Client: My target is a CopY family transcriptional repressor from Caulobacteraceae: MIDSLPRREREVFETLCRLETGATADVRAALADPLSDSAVRTLLVRLESKGLVERSPGAHGVVYRPAQATPRPSRSGPCAG

The starting nanobody is: QVKLEESGGGLVQAGGSLRLSCAASGSTSSILLMGWFRQAPGKEREFVADILLNNGKTYYADSVKGRFTIYRDNYKNTVYLQMNSLKPEDTAVYYCNAIDEDYPGDYWGQGTQVTVSS

How does it sit?

Consultant: Mainly against a target helix. Numbering each chain sequentially, binder L32, L33, L52 and I99 cover target T42, V45, R46, E48 and S49. Binder D50 forms salt bridges with target R41 and R55, binder Y59 lies against a strand, and the CDR3 backbone hydrogen-bonds to target R46. Every structure and outcome here is a computed prediction, not a laboratory measurement.

Client: What does L52E do in the binder's CDR2?

Consultant: The mutant ranks far worse. Leucine rests against target E48, so glutamate probably brings like charges together. No reliable pose emerges.

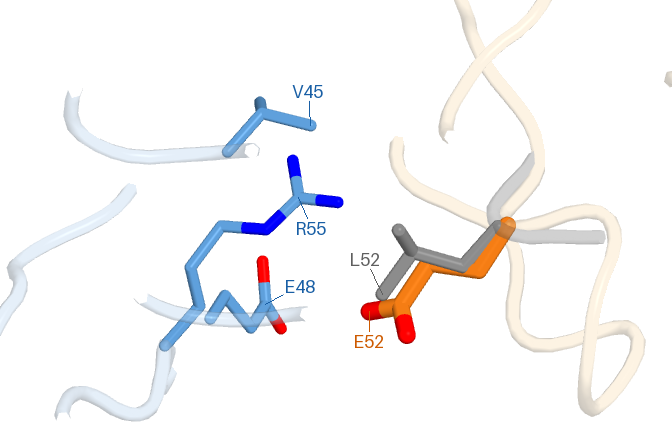
L52E overlaid on the parent pose, with the old side chain gray, the new one orange, and target V45, E48 and R55 blue. Throughout, dashed lines are the polar contacts of just the one model drawn; the discussion ignores those that don't recur across predictions.

Client: And D50Y, nearby?

Consultant: Predicted affinity decreases sharply. The mutant's placement is uncertain, but neutral tyrosine cannot reproduce aspartate's salt bridges to target R41 and R55.

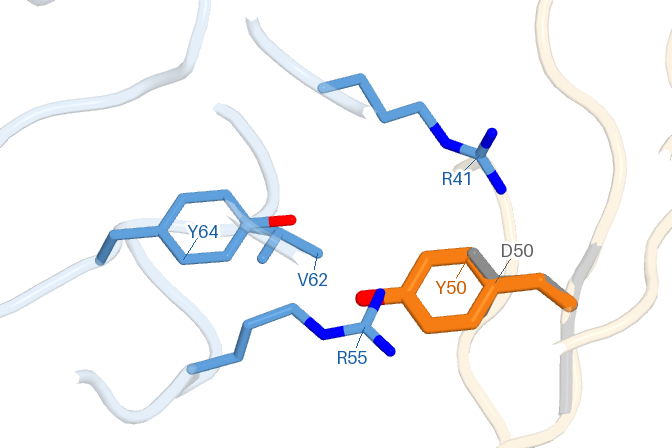
D50Y overlaid on the parent pose, near target R41, R55, V62 and Y64.

Client: What about L32D with Y59K?

Consultant: A large predicted loss, with no dependable pose. In CDR1, L32 lies against target R46 and S49, while Y59 in CDR2 covers target R55 and V62. Charged replacements may spoil either patch, and their effects cannot be separated.

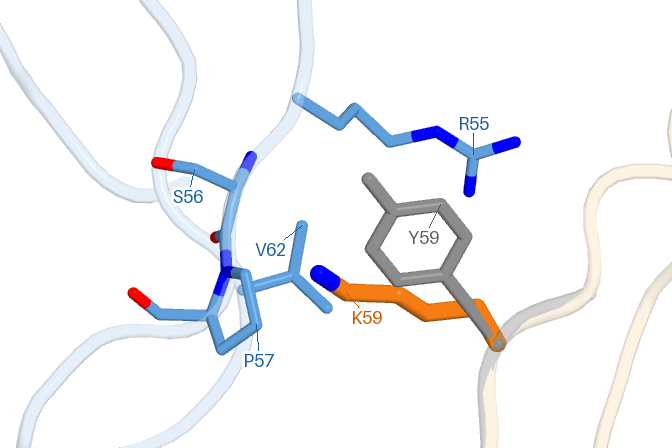
Y59K overlaid on the parent pose, near target R55, S56, P57 and V62.

Client: Suppose L32N is paired with N97Q?

Consultant: That ranks far worse, and its position is unresolved. Asparagine offers less nonpolar surface than L32, and lengthening N97 in CDR3 may disturb its hydrogen bond to target R41. Either could be responsible.

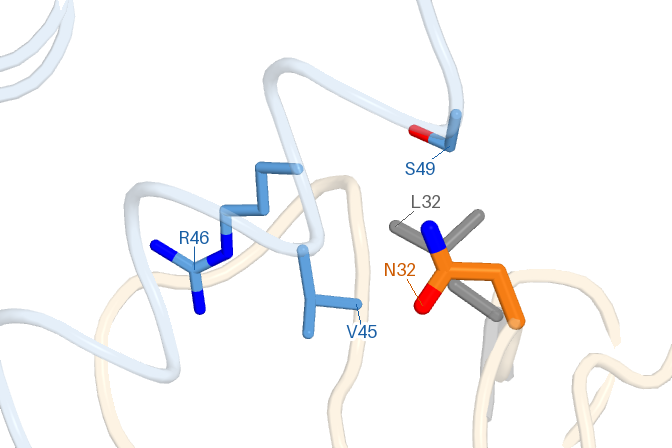
L32N overlaid on the parent pose, near target V45, R46 and S49.

Client: How does L32Q fare alone?

Consultant: It is predicted to bind more weakly. There is no trustworthy pose, but this single mutation suggests that a polar amide replaces leucine poorly against target R46 and S49.

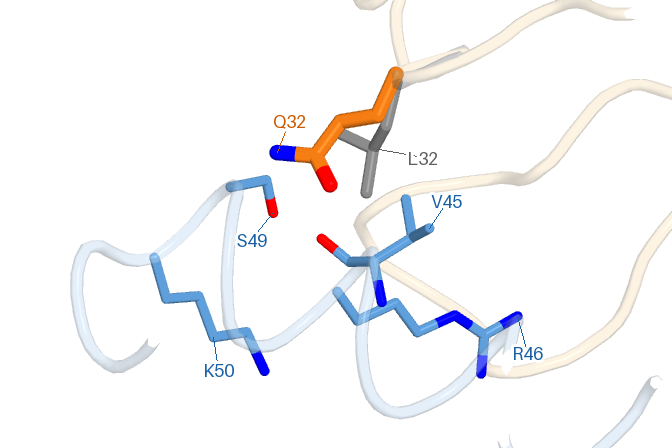
L32Q overlaid on the parent pose, near target V45, R46, S49 and K50.

Client: And N97Y?

Consultant: It ranks worse, so the starting design remains the parent sequence. A bulky ring may not fit where asparagine hydrogen-bonds to target R41, though the new geometry is uncertain.

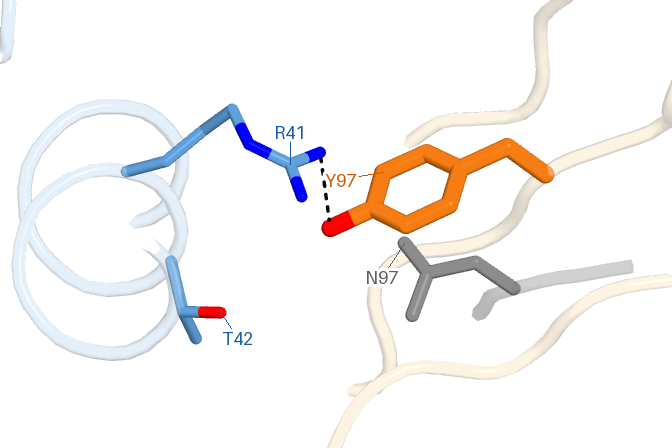
N97Y beside target R41 and T42.

Client: What happens with P104I in CDR3?

Consultant: Predicted affinity increases, and this becomes the parent sequence. Proline only grazes target R46, whereas isoleucine settles against target A39, plausibly a better nonpolar match. Elsewhere, binder F47 gains contact with target V62, binder I99 with target R41, and binder N54 hydrogen-bonds to the backbone of target S49.

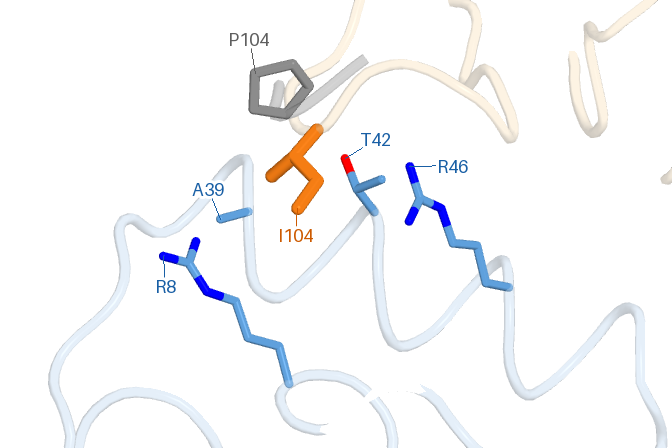
P104I with the old binder overlaid on the new pose, near target R8, A39, T42 and R46.

Client: What does D106E do on that background?

Consultant: It brings a predicted gain and is carried forward. Aspartate already hydrogen-bonds to target S38 and forms a salt bridge with target R41. Glutamate keeps those interactions and packs against both residues, so its extra methylene seems to improve the fit.

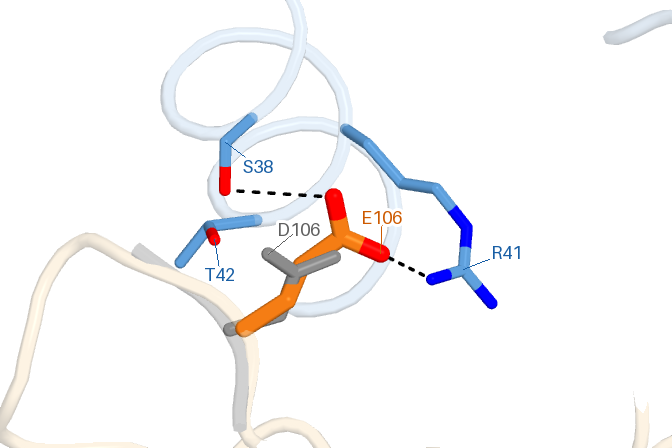
D106E beside target S38, R41 and T42.

Client: How about D100L with D102E, in the same loop?

Consultant: The pair ranks worse. Both positions only brush target R46, before and after, and position 100 loses a faint touch on target T42. Such marginal contacts don't explain the loss.

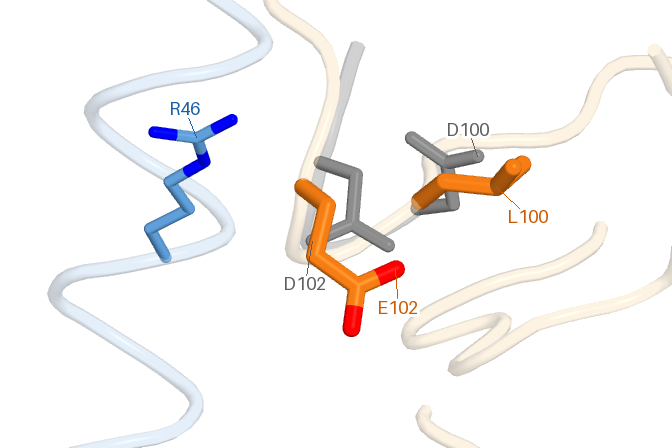
D100L and D102E beside target R46.

Client: What about L52F?

Consultant: It ranks about the same and is not kept. Phenylalanine extends the contact from target E48 to V45 and S49, but binder N54 loses its hydrogen bond to the target backbone. Those changes may cancel.

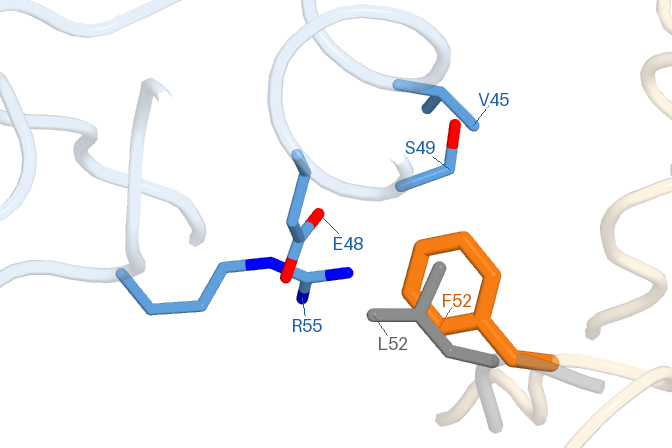
L52F beside target V45, E48, S49 and R55.

Client: And L52F together with D100L?

Consultant: This mutant is predicted to bind more tightly and becomes the parent sequence. F52 again covers target V45, E48 and S49, and binder Y59 gains contact with target V62, while binder N54 and E106 each lose a hydrogen bond. Since L52F alone is neutral, D100L appears to help in its company. Yet L100 hardly reaches target T42 and R46, leaving the reason unclear.

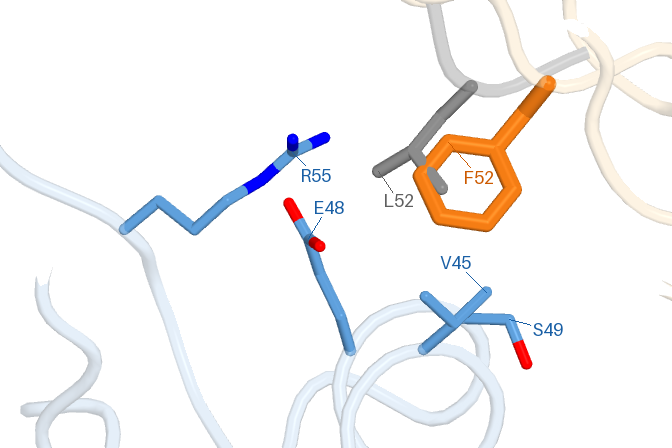
L52F in the double mutant, beside target V45, E48, S49 and R55.

Client: What does L32S do to this parent sequence?

Consultant: Predicted affinity decreases. Serine keeps no stable contact, apparently too short to replace leucine against target R46 and S49. Binder Y59 also loses contact with target V62.

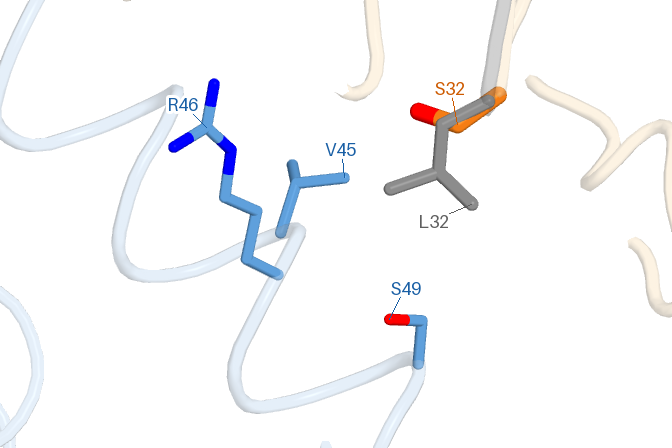
L32S beside target V45, R46 and S49.

Client: How does Y59W compare?

Consultant: Predicted affinity is essentially unchanged, so tyrosine stays. Tryptophan still covers target R55 and S56 and trades V62 for P57, while binder E106 loses packing against target R41. The strand seems to accept either ring.

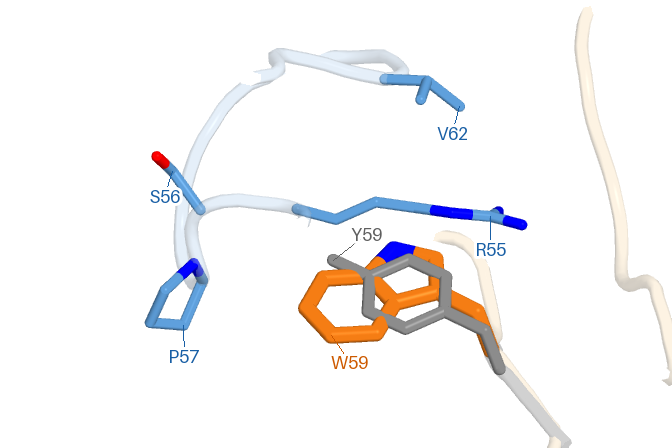
Y59W beside target R55, S56, P57 and V62.

Client: What about L32Q with Y103P?

Consultant: A large predicted loss. Q32 touches target V45 and R46 and hydrogen-bonds to target S49, but position 103 loses its backbone hydrogen bond to target R46. Proline may reshape CDR3, since binder G105 also loses its bond to target T42. L32Q is unfavorable on an earlier parent, so both mutations may contribute.

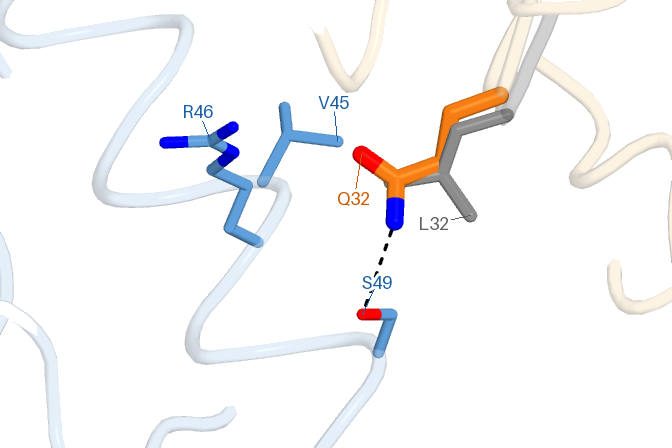
L32Q beside target V45, R46 and S49.

Client: And D50L?

Consultant: It ranks far worse and cannot be placed reliably. Leucine is near aspartate in size but uncharged, which suggests that the salt bridges to target R41 and R55 are what matter here.

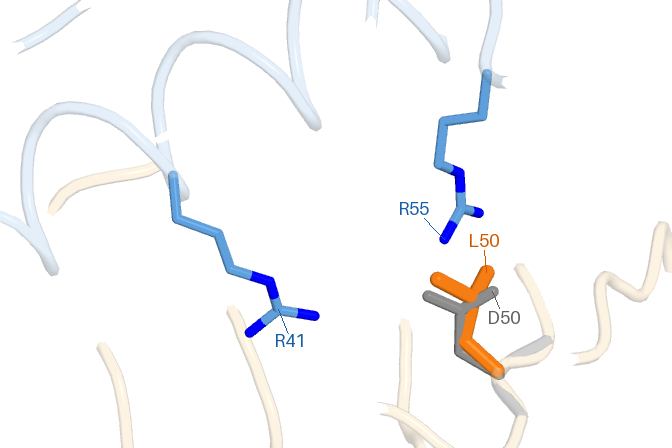
D50L overlaid on the parent pose, near target R41 and R55.

Client: How does D50R with Y103L fare?

Consultant: It is predicted to bind far more weakly, with no settled pose. Arginine probably repels target R41 and R55, the partners of binder D50. Leucine could in principle keep Y103's backbone bond to target R46, but its own effect is unknown.

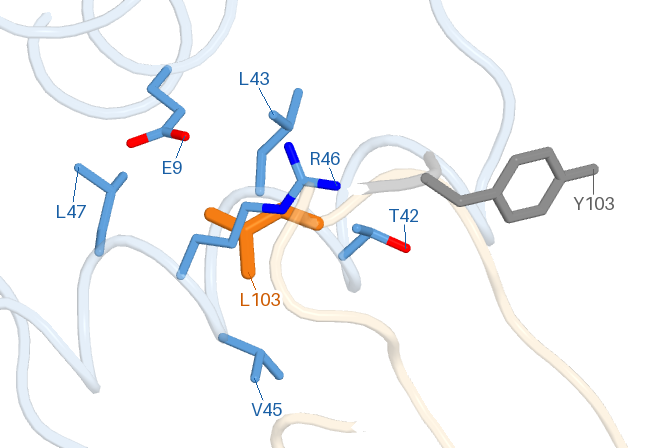
Y103L overlaid on the parent pose, near target T42, L43, V45 and R46.

Client: What does Y59E do?

Consultant: It ranks worse. Glutamate touches target R55 and P57, but gives up target S56 and V62 and forms no salt bridge with the arginine. Losing the ring probably outweighs gains elsewhere, including a salt bridge from binder K57 to target E48.

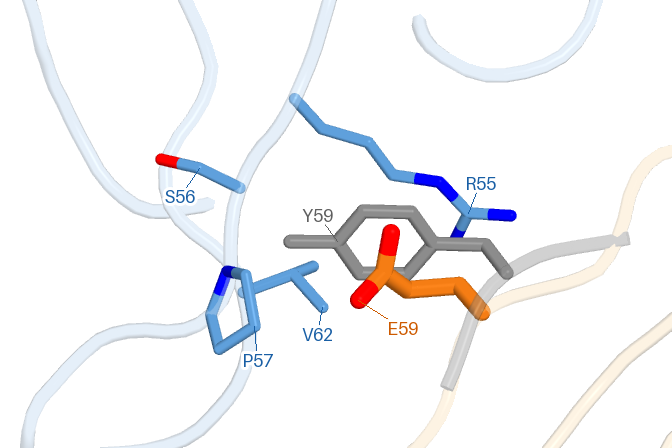
Y59E beside target R55, S56, P57 and V62.

Client: And L32E with the reversion F52L?

Consultant: Predicted affinity decreases steeply, and the pose shifts. Both positions leave the helix around target S49 for target P6, with E32 hydrogen-bonding to the backbone of target R7 and R8. Reduced nonpolar cover may release the helix, though neither mutation is isolated.

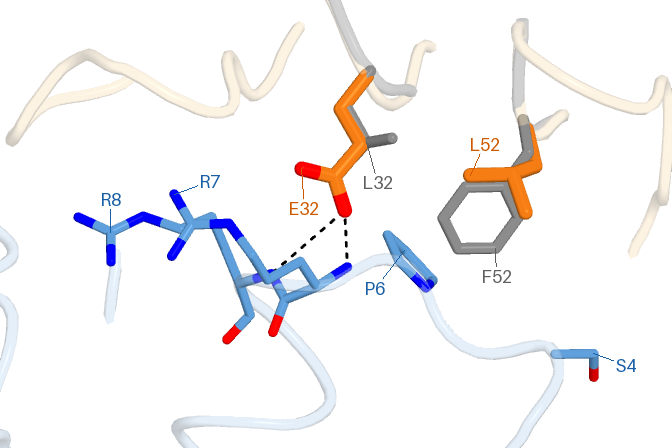
L32E and F52L with the old binder overlaid on the new pose, near target S4, P6, R7 and R8.

Client: What about I104L?

Consultant: It ranks about level, and isoleucine stays. Leucine touches target T42 and L43 as well as A39, so wider contact need not bring a predicted gain.

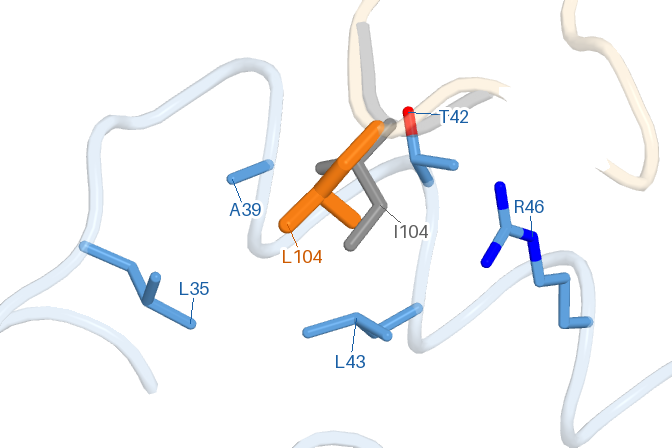
I104L beside target L35, A39, T42, L43 and R46.

Client: Which design is best overall?

Consultant: The one carrying L52F, D100L, P104I and D106E, which ranks far better than the start and has a confidently predicted interface: QVKLEESGGGLVQAGGSLRLSCAASGSTSSILLMGWFRQAPGKEREFVADIFLNNGKTYYADSVKGRFTIYRDNYKNTVYLQMNSLKPEDTAVYYCNAILEDYIGEYWGQGTQVTVSS

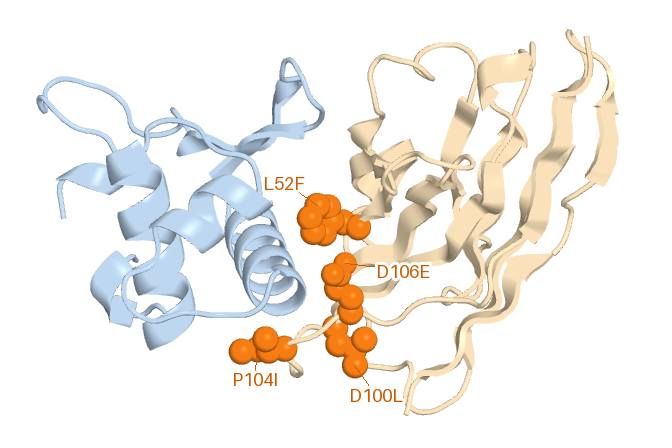
The final complex, with the target pale blue, the binder pale orange and side chains that differ from the start as orange spheres.

Client: So what does this target want from a binder?

Consultant: The predictions favor acidic partners for its arginines: binder D50 for target R41 and R55, and glutamate at binder 106 for target R41 and nearby S38. Binder N97 adds a compact hydrogen-bonding partner for R41.

Along the target helix, they favor nonpolar binder residues: leucine at 32, phenylalanine or leucine at 52, and isoleucine or leucine at 104, with L100 helping alongside F52. Against the strand, binder 59 does best with tyrosine or tryptophan.

They disfavor removing the negative charge at binder 50, putting polar residues at 32, placing glutamate at 52 or 59, and enlarging 97. They also suggest preserving the CDR3 shape that lets its backbone hydrogen-bond to target T42 and R46, which makes proline at 103 a risk.